# Mutations in a nanobody directed at an archaeal ribosomal protein

The target is the large ribosomal subunit protein uL15/eL18 domain-containing protein from Candidatus Pacearchaeota.

Target sequence: MNKVKIERKLRRKTDPSLVSTIITSKKNPAWIKISHIISGPRRRKIALNLDEISAQCKDGESVLVPGKVLGTGNLDKKLKIVALHFSESAREKLKKSKIEMLHIDEEMKKNPHAKDIKILTERK

Starting nanobody, numbered sequentially along the chain: QVKLEESGGGSVQTGGSLRLTCAASGRTFSDYSMGWFRQAPGKEREFVSGISWNGDGTGYADSVKGRFTISRDNAKNTVDLQMNSLKPEDTAIYYCAATGFLSPRRNAEDYDYWGQGTQVTVSS

Folding the sequences together gives this model.
Amino acid sequence: MNKVKIERKLRRKTDPSLVSTIITSKKNPAWIKISHIISGPRRRKIALNLDEISAQCKDGESVLVPGKVLGTGNLDKKLKIVALHFSESAREKLKKSKIEMLHIDEEMKKNPHAKDIKILTERK
Amino acid sequence: QVKLEESGGGSVQTGGSLRLTCAASGRTFSDYSMGWFRQAPGKEREFVSGISWNGDGTGYADSVKGRFTISRDNAKNTVDLQMNSLKPEDTAIYYCAATGFLSPRRNAEDYDYWGQGTQVTVSS
Repeated sequence: MNKVKIERKLRRKTDPSLVSTIITSKKNPAWIKISHIISGPRRRKIALNLDEISAQCKDGESVLVPGKVLGTGNLDKKLKIVALHFSESAREKLKKSKIEMLHIDEEMKKNPHAKDIKILTERK
Repeated sequence: QVKLEESGGGSVQTGGSLRLTCAASGRTFSDYSMGWFRQAPGKEREFVSGISWNGDGTGYADSVKGRFTISRDNAKNTVDLQMNSLKPEDTAIYYCAATGFLSPRRNAEDYDYWGQGTQVTVSS
């Protein structure tokens, strides 16, 4: 087995920040659905572009992507977006449009009961 | 993406019972909270009952409390509405709806997927 291949596998271990998010969300009953998604294989499959988010949302909503937010397309609705990761291009577009971005940890602190959060897991 | 189809509607006398079923297609049915809404001729669509994604939370309009029972079966991708002690005022088209919010919503605008509706007629 090639040393480079072994090192690549080891480098793909779960990020300590993600582990902390999983543990914190697992302790909170209101967030357990999100904890189950981000602790399992679905997390890696959930990657939504801005246009996919826009197609599933309305002005004033708080939406949670239990995965990645990517920068293709545009989002001109007034939203709050919660996710594990925002790509650099997504962050730049969302900042320019003054759309609020939060990591899941930040939202859990502010919204421990997960009120009025809409979960997005599928592409449109 | 979820497709919804209602069944079980029909005509019944006052005091009778009907059971409505909403059949869903889609691999992620258990991600959605569900609602039943109804619309009588010349009136706006109104909330009847709702159930959270895991079945643990239920809600009812005051006009149907104690008479209607909502339940879901995530293995069969169905939501049922058992309607007892029916009154002429319950006459309406009944719609099943799905939302990505973690708990059922009373506002129809919070639901993204809708069935075609099934007619319920309650005669004197």

All structures and binding effects described here are inferred by computation rather than measured.

## Aspartate 31 to glutamate and glutamate 109 to aspartate

This variant, built from the starting design, is predicted to be much the weaker binder. Originally, Asp31 in CDR1 forms salt bridges with target Lys33 and Arg42 and a hydrogen bond with target Thr121, while the backbone of Glu109 in CDR3 bonds to target Lys58. The variant cannot be placed reliably, so neither mutation can be singled out.

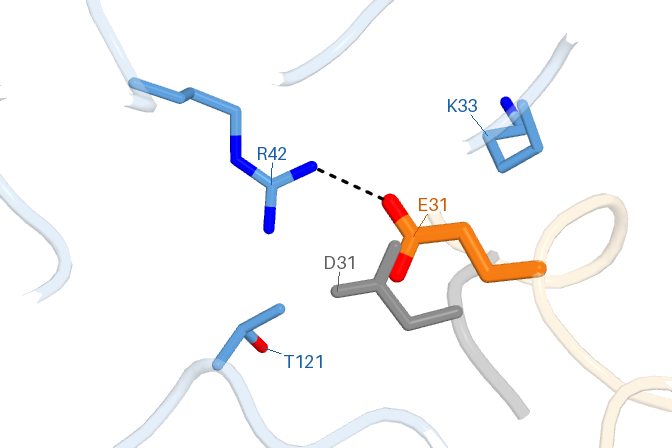
Aspartate 31 to glutamate, with the old side chain gray, the new one orange, and target Lys33, Arg42 and Thr121 blue. These views use one predicted model apiece and draw its polar contacts as dashes; only those that persist from model to model count as bonds in the text.

## Phenylalanine 101 to leucine and tyrosine 111 to histidine

In the model, this CDR3 variant looks like a worse binder than the running best. Leu101 rests against target Asp116, Ile117 and Lys118, as phenylalanine does, and neither residue at 111 keeps a lasting contact. The binder's backbone gains a hydrogen bond to target Ile117 and loses one to target Lys58, an exchange that does not clearly explain the decline.

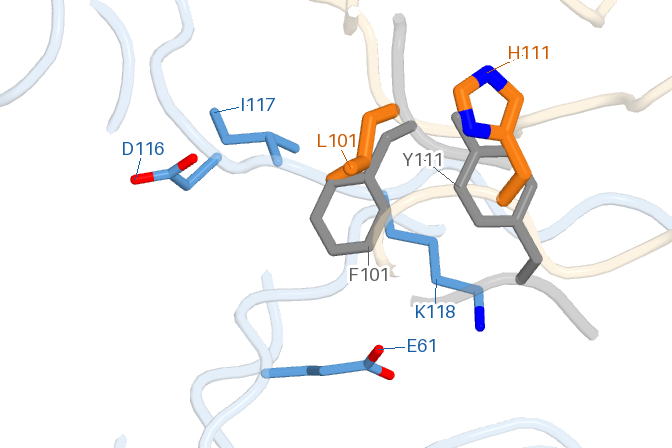
Phenylalanine 101 to leucine and tyrosine 111 to histidine, with target Glu61 and Asp116 to Lys118.

## Threonine 28 to serine and leucine 102 to arginine

The computed effect of these mutations on binding is strongly unfavorable. In the running best, Thr28 in CDR1 hydrogen-bonds to target Glu122, and Leu102 in CDR3 lies against target Lys33 and Ile119. No dependable complex emerges for the variant. Arginine may be ill suited between a lysine and a hydrophobic residue, although its effect is not isolated.

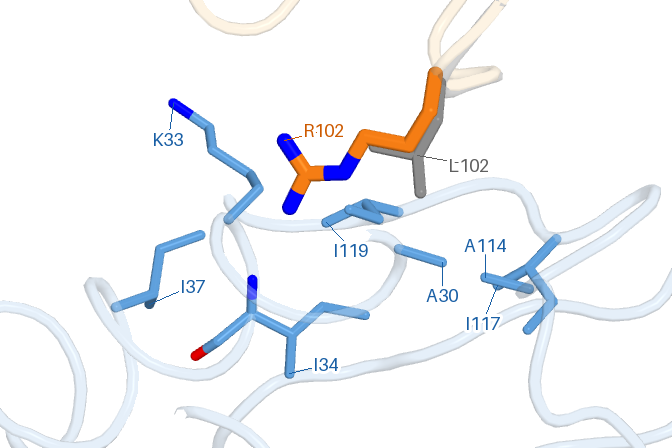
Leucine 102 to arginine, laid onto the earlier pose, with target Lys33, Ile34, Ile117 and Ile119.

## Tyrosine 32 to phenylalanine and glycine 100 to alanine

When these mutations enter the running best, predicted binding holds steady, and they are not kept. Ala100 in CDR3 retains the backbone hydrogen bond with target Ile119 and adds contact with target Lys118. Residue 32 in CDR1 stays peripheral, grazing target Lys33 instead of Glu122. Target Glu122 also trades binder Gln1 and Thr28 for Arg27, so gains and losses may cancel.

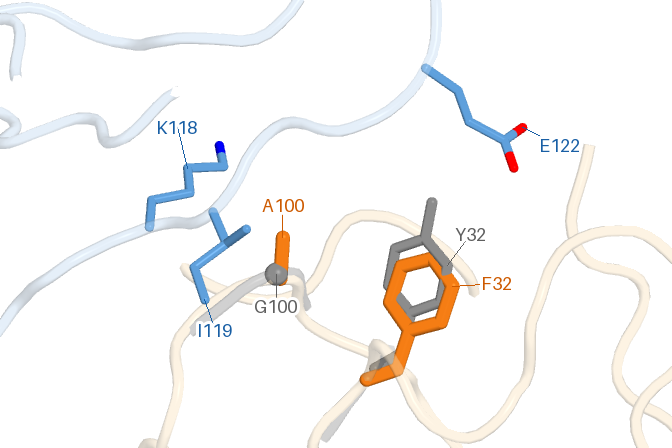
Tyrosine 32 to phenylalanine and glycine 100 to alanine, with target Lys118, Ile119 and Glu122.

## Phenylalanine 101 to tyrosine and leucine 102 to isoleucine

With these mutations in place, the target is predicted to be engaged better, and the variant becomes the running best. Tyr101 keeps the ring's contacts and reaches target Glu61, whose carboxylate suits a hydroxyl donor. Ile102 leaves target Lys33 but stays on Ile119, adding packing and a backbone hydrogen bond with target Ile117. Either mutation could supply the gain.

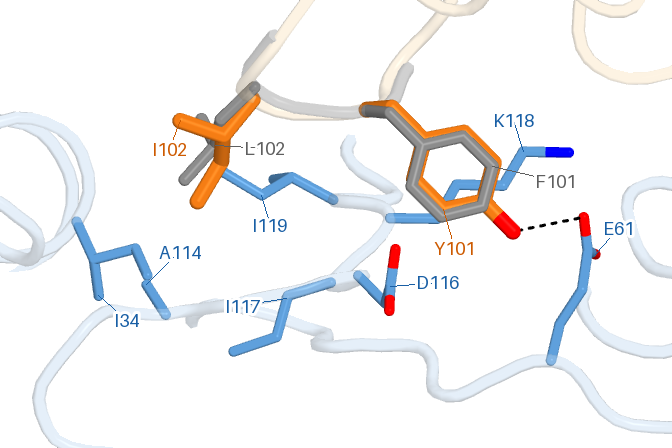
Phenylalanine 101 to tyrosine and leucine 102 to isoleucine, with target Glu61, Ile117 and Ile119.

## Glycine 100 to leucine and aspartate 110 to asparagine

Built from the running best, this variant is the stronger predicted binder and is carried forward. Leu100 keeps the backbone bond with target Ile119 and lies against target Lys118, whose long aliphatic stem can accommodate a nonpolar neighbor. Asn110 in CDR3 has no stable partner but removes a negative charge near target Glu61. Added packing and reduced repulsion may both contribute.

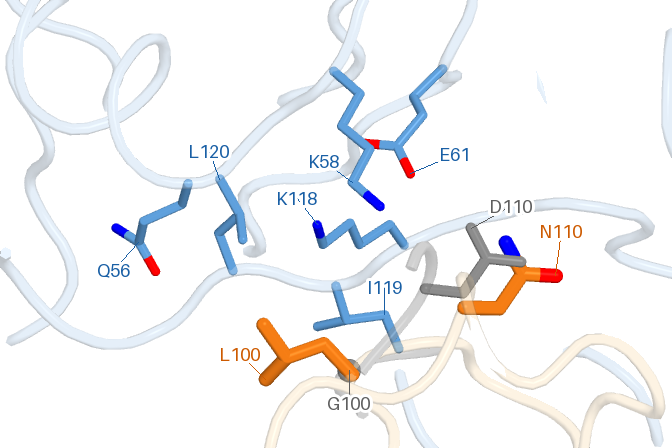
Glycine 100 to leucine and aspartate 110 to asparagine, with target Glu61, Lys118 and Ile119.

## Serine 103 to aspartate and glutamate 109 to arginine

As modelled, this CDR3 variant looks like a better binder than the running best, which it replaces. Asp103 only brushes target Ala114, where serine has no lasting contact, and Arg109 keeps the backbone bond to target Lys58. These contacts explain little, though a positive charge at 109 may suit the nearby target Asp59.

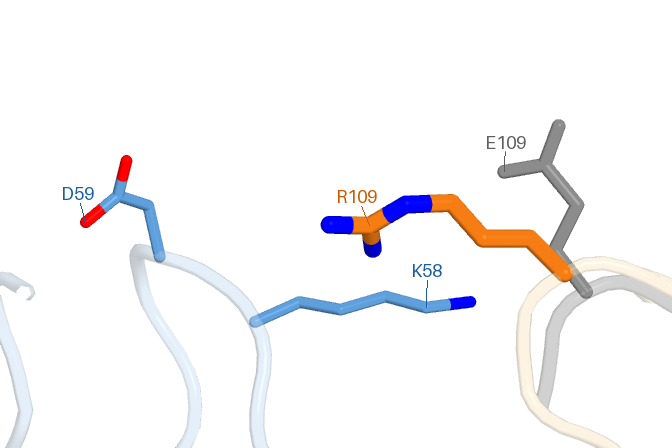
Glutamate 109 to arginine, with target Lys58 and Asp59.

## Alanine 108 to proline and asparagine 110 to tyrosine

The predicted effect of this CDR3 pair on binding is unfavorable. Residue 108 has no persistent target contact before or after, and Tyr110 loses asparagine's faint touch on target Glu61. The contacts do not account for the decline; proline's rigidity or tyrosine's bulk might disturb the loop.

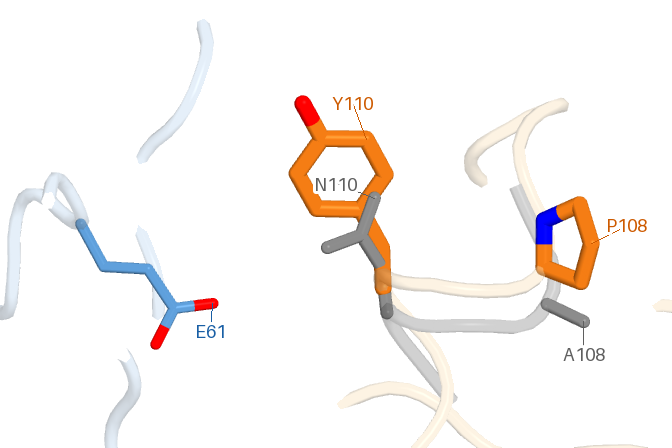
Alanine 108 to proline and asparagine 110 to tyrosine, with target Glu61.

## Leucine 100 to tyrosine and arginine 105 to isoleucine

When these CDR3 mutations are introduced into the running best, computed binding declines. Tyr100 holds the backbone bond with target Ile119 but loses the packing against target Lys118. Ile105 still touches target Asp116 but cannot form arginine's salt bridge with it. Either loss could matter.

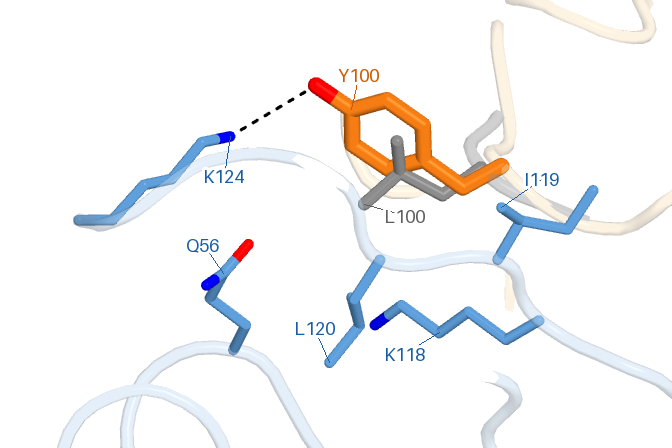
Leucine 100 to tyrosine, with target Lys118, Ile119 and Leu120.

## Methionine 34 to isoleucine and arginine 105 to lysine

With this pair in place, the target is expected to be engaged worse than by the running best. Binder residue 34, in CDR1, remains outside the interface. Lys105 keeps the positive charge yet loses both packing and salt bridge with target Asp116, suggesting that arginine's reach and guanidinium group matter. An indirect effect of binder Ile34 remains possible.

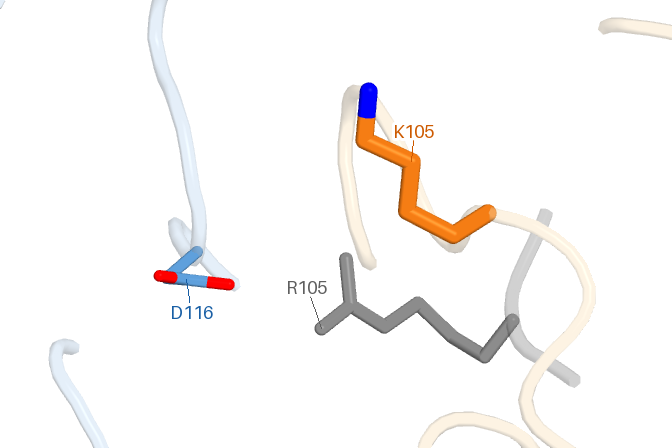
Arginine 105 to lysine, with target Asp116.

## Tyrosine 101 to methionine and aspartate 103 to serine

This variant of the running best is predicted to be the weaker binder. Met101 still covers target Asp116, Ile117 and Lys118 but gives up the hydrogen bond and packing with target Glu61. Ser103 loses the marginal contact with target Ala114. The two effects cannot be separated.

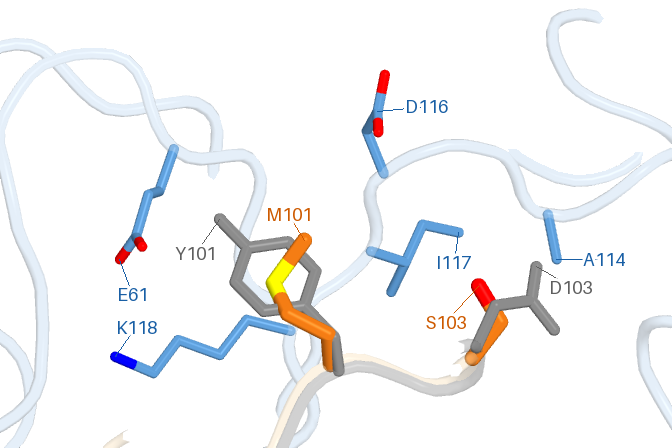
Tyrosine 101 to methionine and aspartate 103 to serine, with target Glu61, Ala114 and Asp116 to Lys118.

## Tyrosine 32 to tryptophan and leucine 100 to tyrosine

In the prediction, this variant looks like a far worse binder than the running best. Tyr100 only skims the target, losing both the packing against target Lys118 and the backbone bond with target Ile119. Trp32 loses a slight contact with target Lys33. Both variants containing Tyr100 lose the same packing, suggesting that the ring fits poorly, though neither tests it alone.

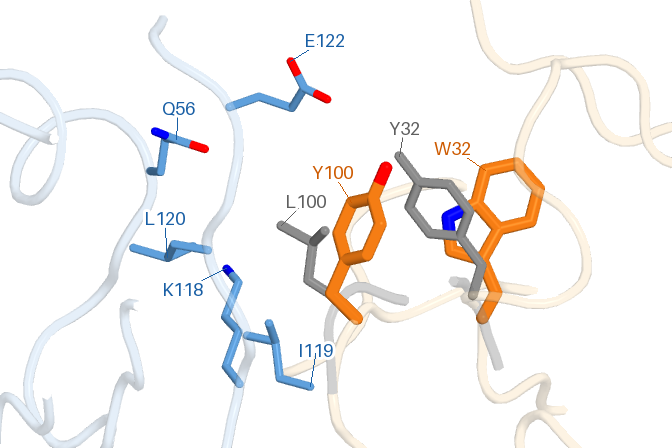
Tyrosine 32 to tryptophan and leucine 100 to tyrosine, with target Lys118, Ile119 and Glu122.

## Tyrosine 32 to phenylalanine and isoleucine 102 to leucine

The computed effect of these mutations on binding is essentially null, and the running best stands. Phe32 gives up only a glancing contact with target Lys33. Leu102 shifts its packing from target Ile117 to Lys33, while keeping the backbone bond with Ile117 and contact with Ile119. Either aliphatic isomer appears acceptable.

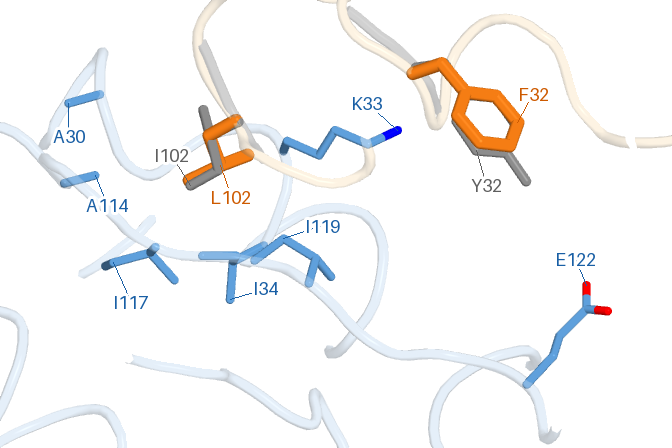
Tyrosine 32 to phenylalanine and isoleucine 102 to leucine, with target Lys33, Ile117 and Ile119.

## Isoleucine 102 to leucine and aspartate 103 to threonine

When this pair enters the running best, predicted binding declines. Leu102 makes the same contacts as in the preceding variant, where it is tolerated, so suspicion falls on Thr103. The light touch it loses on target Ala114 is too small to explain the result convincingly.

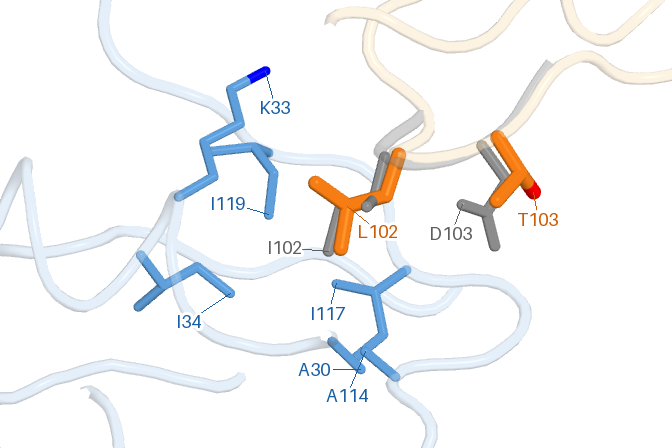
Isoleucine 102 to leucine and aspartate 103 to threonine, with target Lys33, Ala114, Ile117 and Ile119.

## Aspartate 31 to glycine and tyrosine 32 to arginine

With these CDR1 mutations in place, modelled engagement of the target is far worse than for the running best. Gly31 retains a backbone hydrogen bond to target Lys33 but forfeits the salt bridge with target Arg42. Arg32 places a positive charge beside target Lys33, which tyrosine merely grazes. Together they probably spoil the charge match with this basic patch.

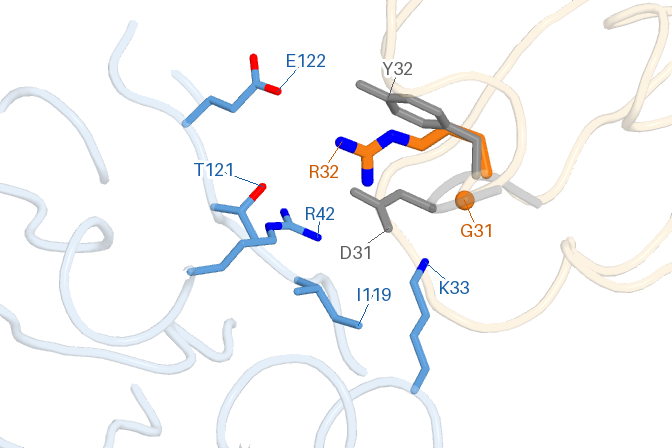
Aspartate 31 to glycine and tyrosine 32 to arginine, with target Lys33 and Arg42.

## Aspartate 31 to glutamate and tyrosine 101 to asparagine

Built from the running best, this variant is predicted to bind neither more strongly nor more weakly, and is not adopted. Glu31 preserves aspartate's bonds to target Lys33 and Arg42, so glutamate can fit, at least in this background. Asn101 loses target Glu61 but hydrogen-bonds to target Asp116 and still meets Ile117 and Lys118. New bonds from binder Asp103 and Arg109 to the target backbone may help compensate.

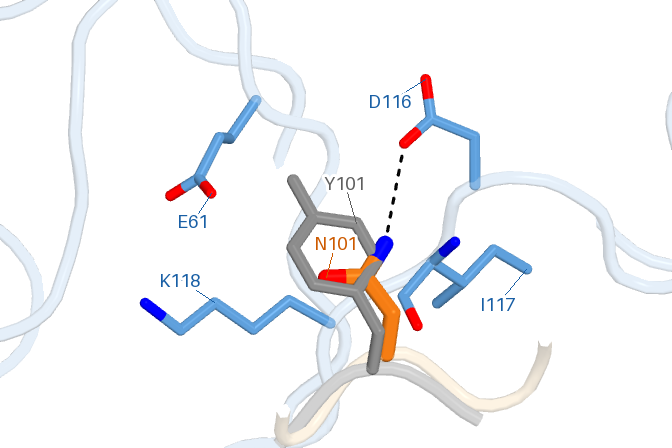
Tyrosine 101 to asparagine, with target Glu61 and Asp116 to Lys118.

## The resulting design and the target's preferences

The overall best carries glycine 100 to leucine, phenylalanine 101 to tyrosine, leucine 102 to isoleucine, serine 103 to aspartate, glutamate 109 to arginine and aspartate 110 to asparagine. It is predicted to bind far better than the starting design, with moderate confidence in the modelled interface.

Final sequence: QVKLEESGGGSVQTGGSLRLTCAASGRTFSDYSMGWFRQAPGKEREFVSGISWNGDGTGYADSVKGRFTISRDNAKNTVDLQMNSLKPEDTAIYYCAATLYIDPRRNARNYDYWGQGTQVTVSS

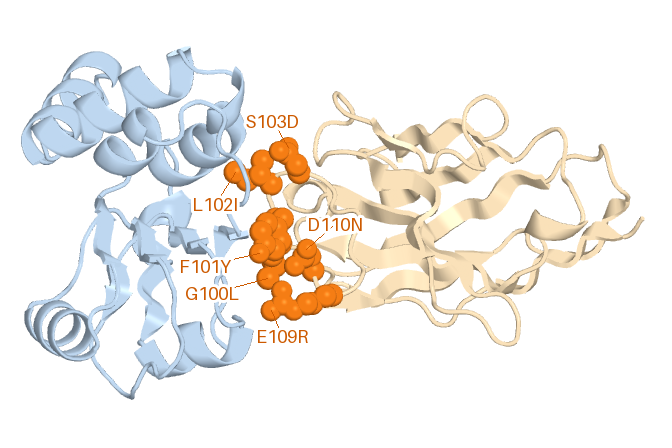
The final complex, with the target pale blue, the binder pale orange and side chains that differ from the start as orange spheres.

The predictions favor a CDR3 whose backbone pairs with target Ile117 and Ile119 through binder positions 102 and 100. Leucine suits position 100, against target Lys118, and isoleucine or leucine suits 102. Position 101 does best with a side chain that both packs and hydrogen-bonds, such as tyrosine or possibly asparagine.

Around this core, the predictions favor complementary charges: an acid at binder position 31 for target Arg42, arginine at 105 for target Asp116, and neutral asparagine at 110 near target Glu61. Binder Asp103 and Arg109 are favored together for less evident reasons. Binder Gln1, Trp53, Asp112 and Tyr113 also make contacts, but their importance is untested.

Because the mutations come in pairs, the cautions are inferences. The predictions argue against arginine at binder positions 32 or 102 near target Lys33, tyrosine at 100, removal of the acids at 31 or 103, and replacement of Arg105, even by lysine.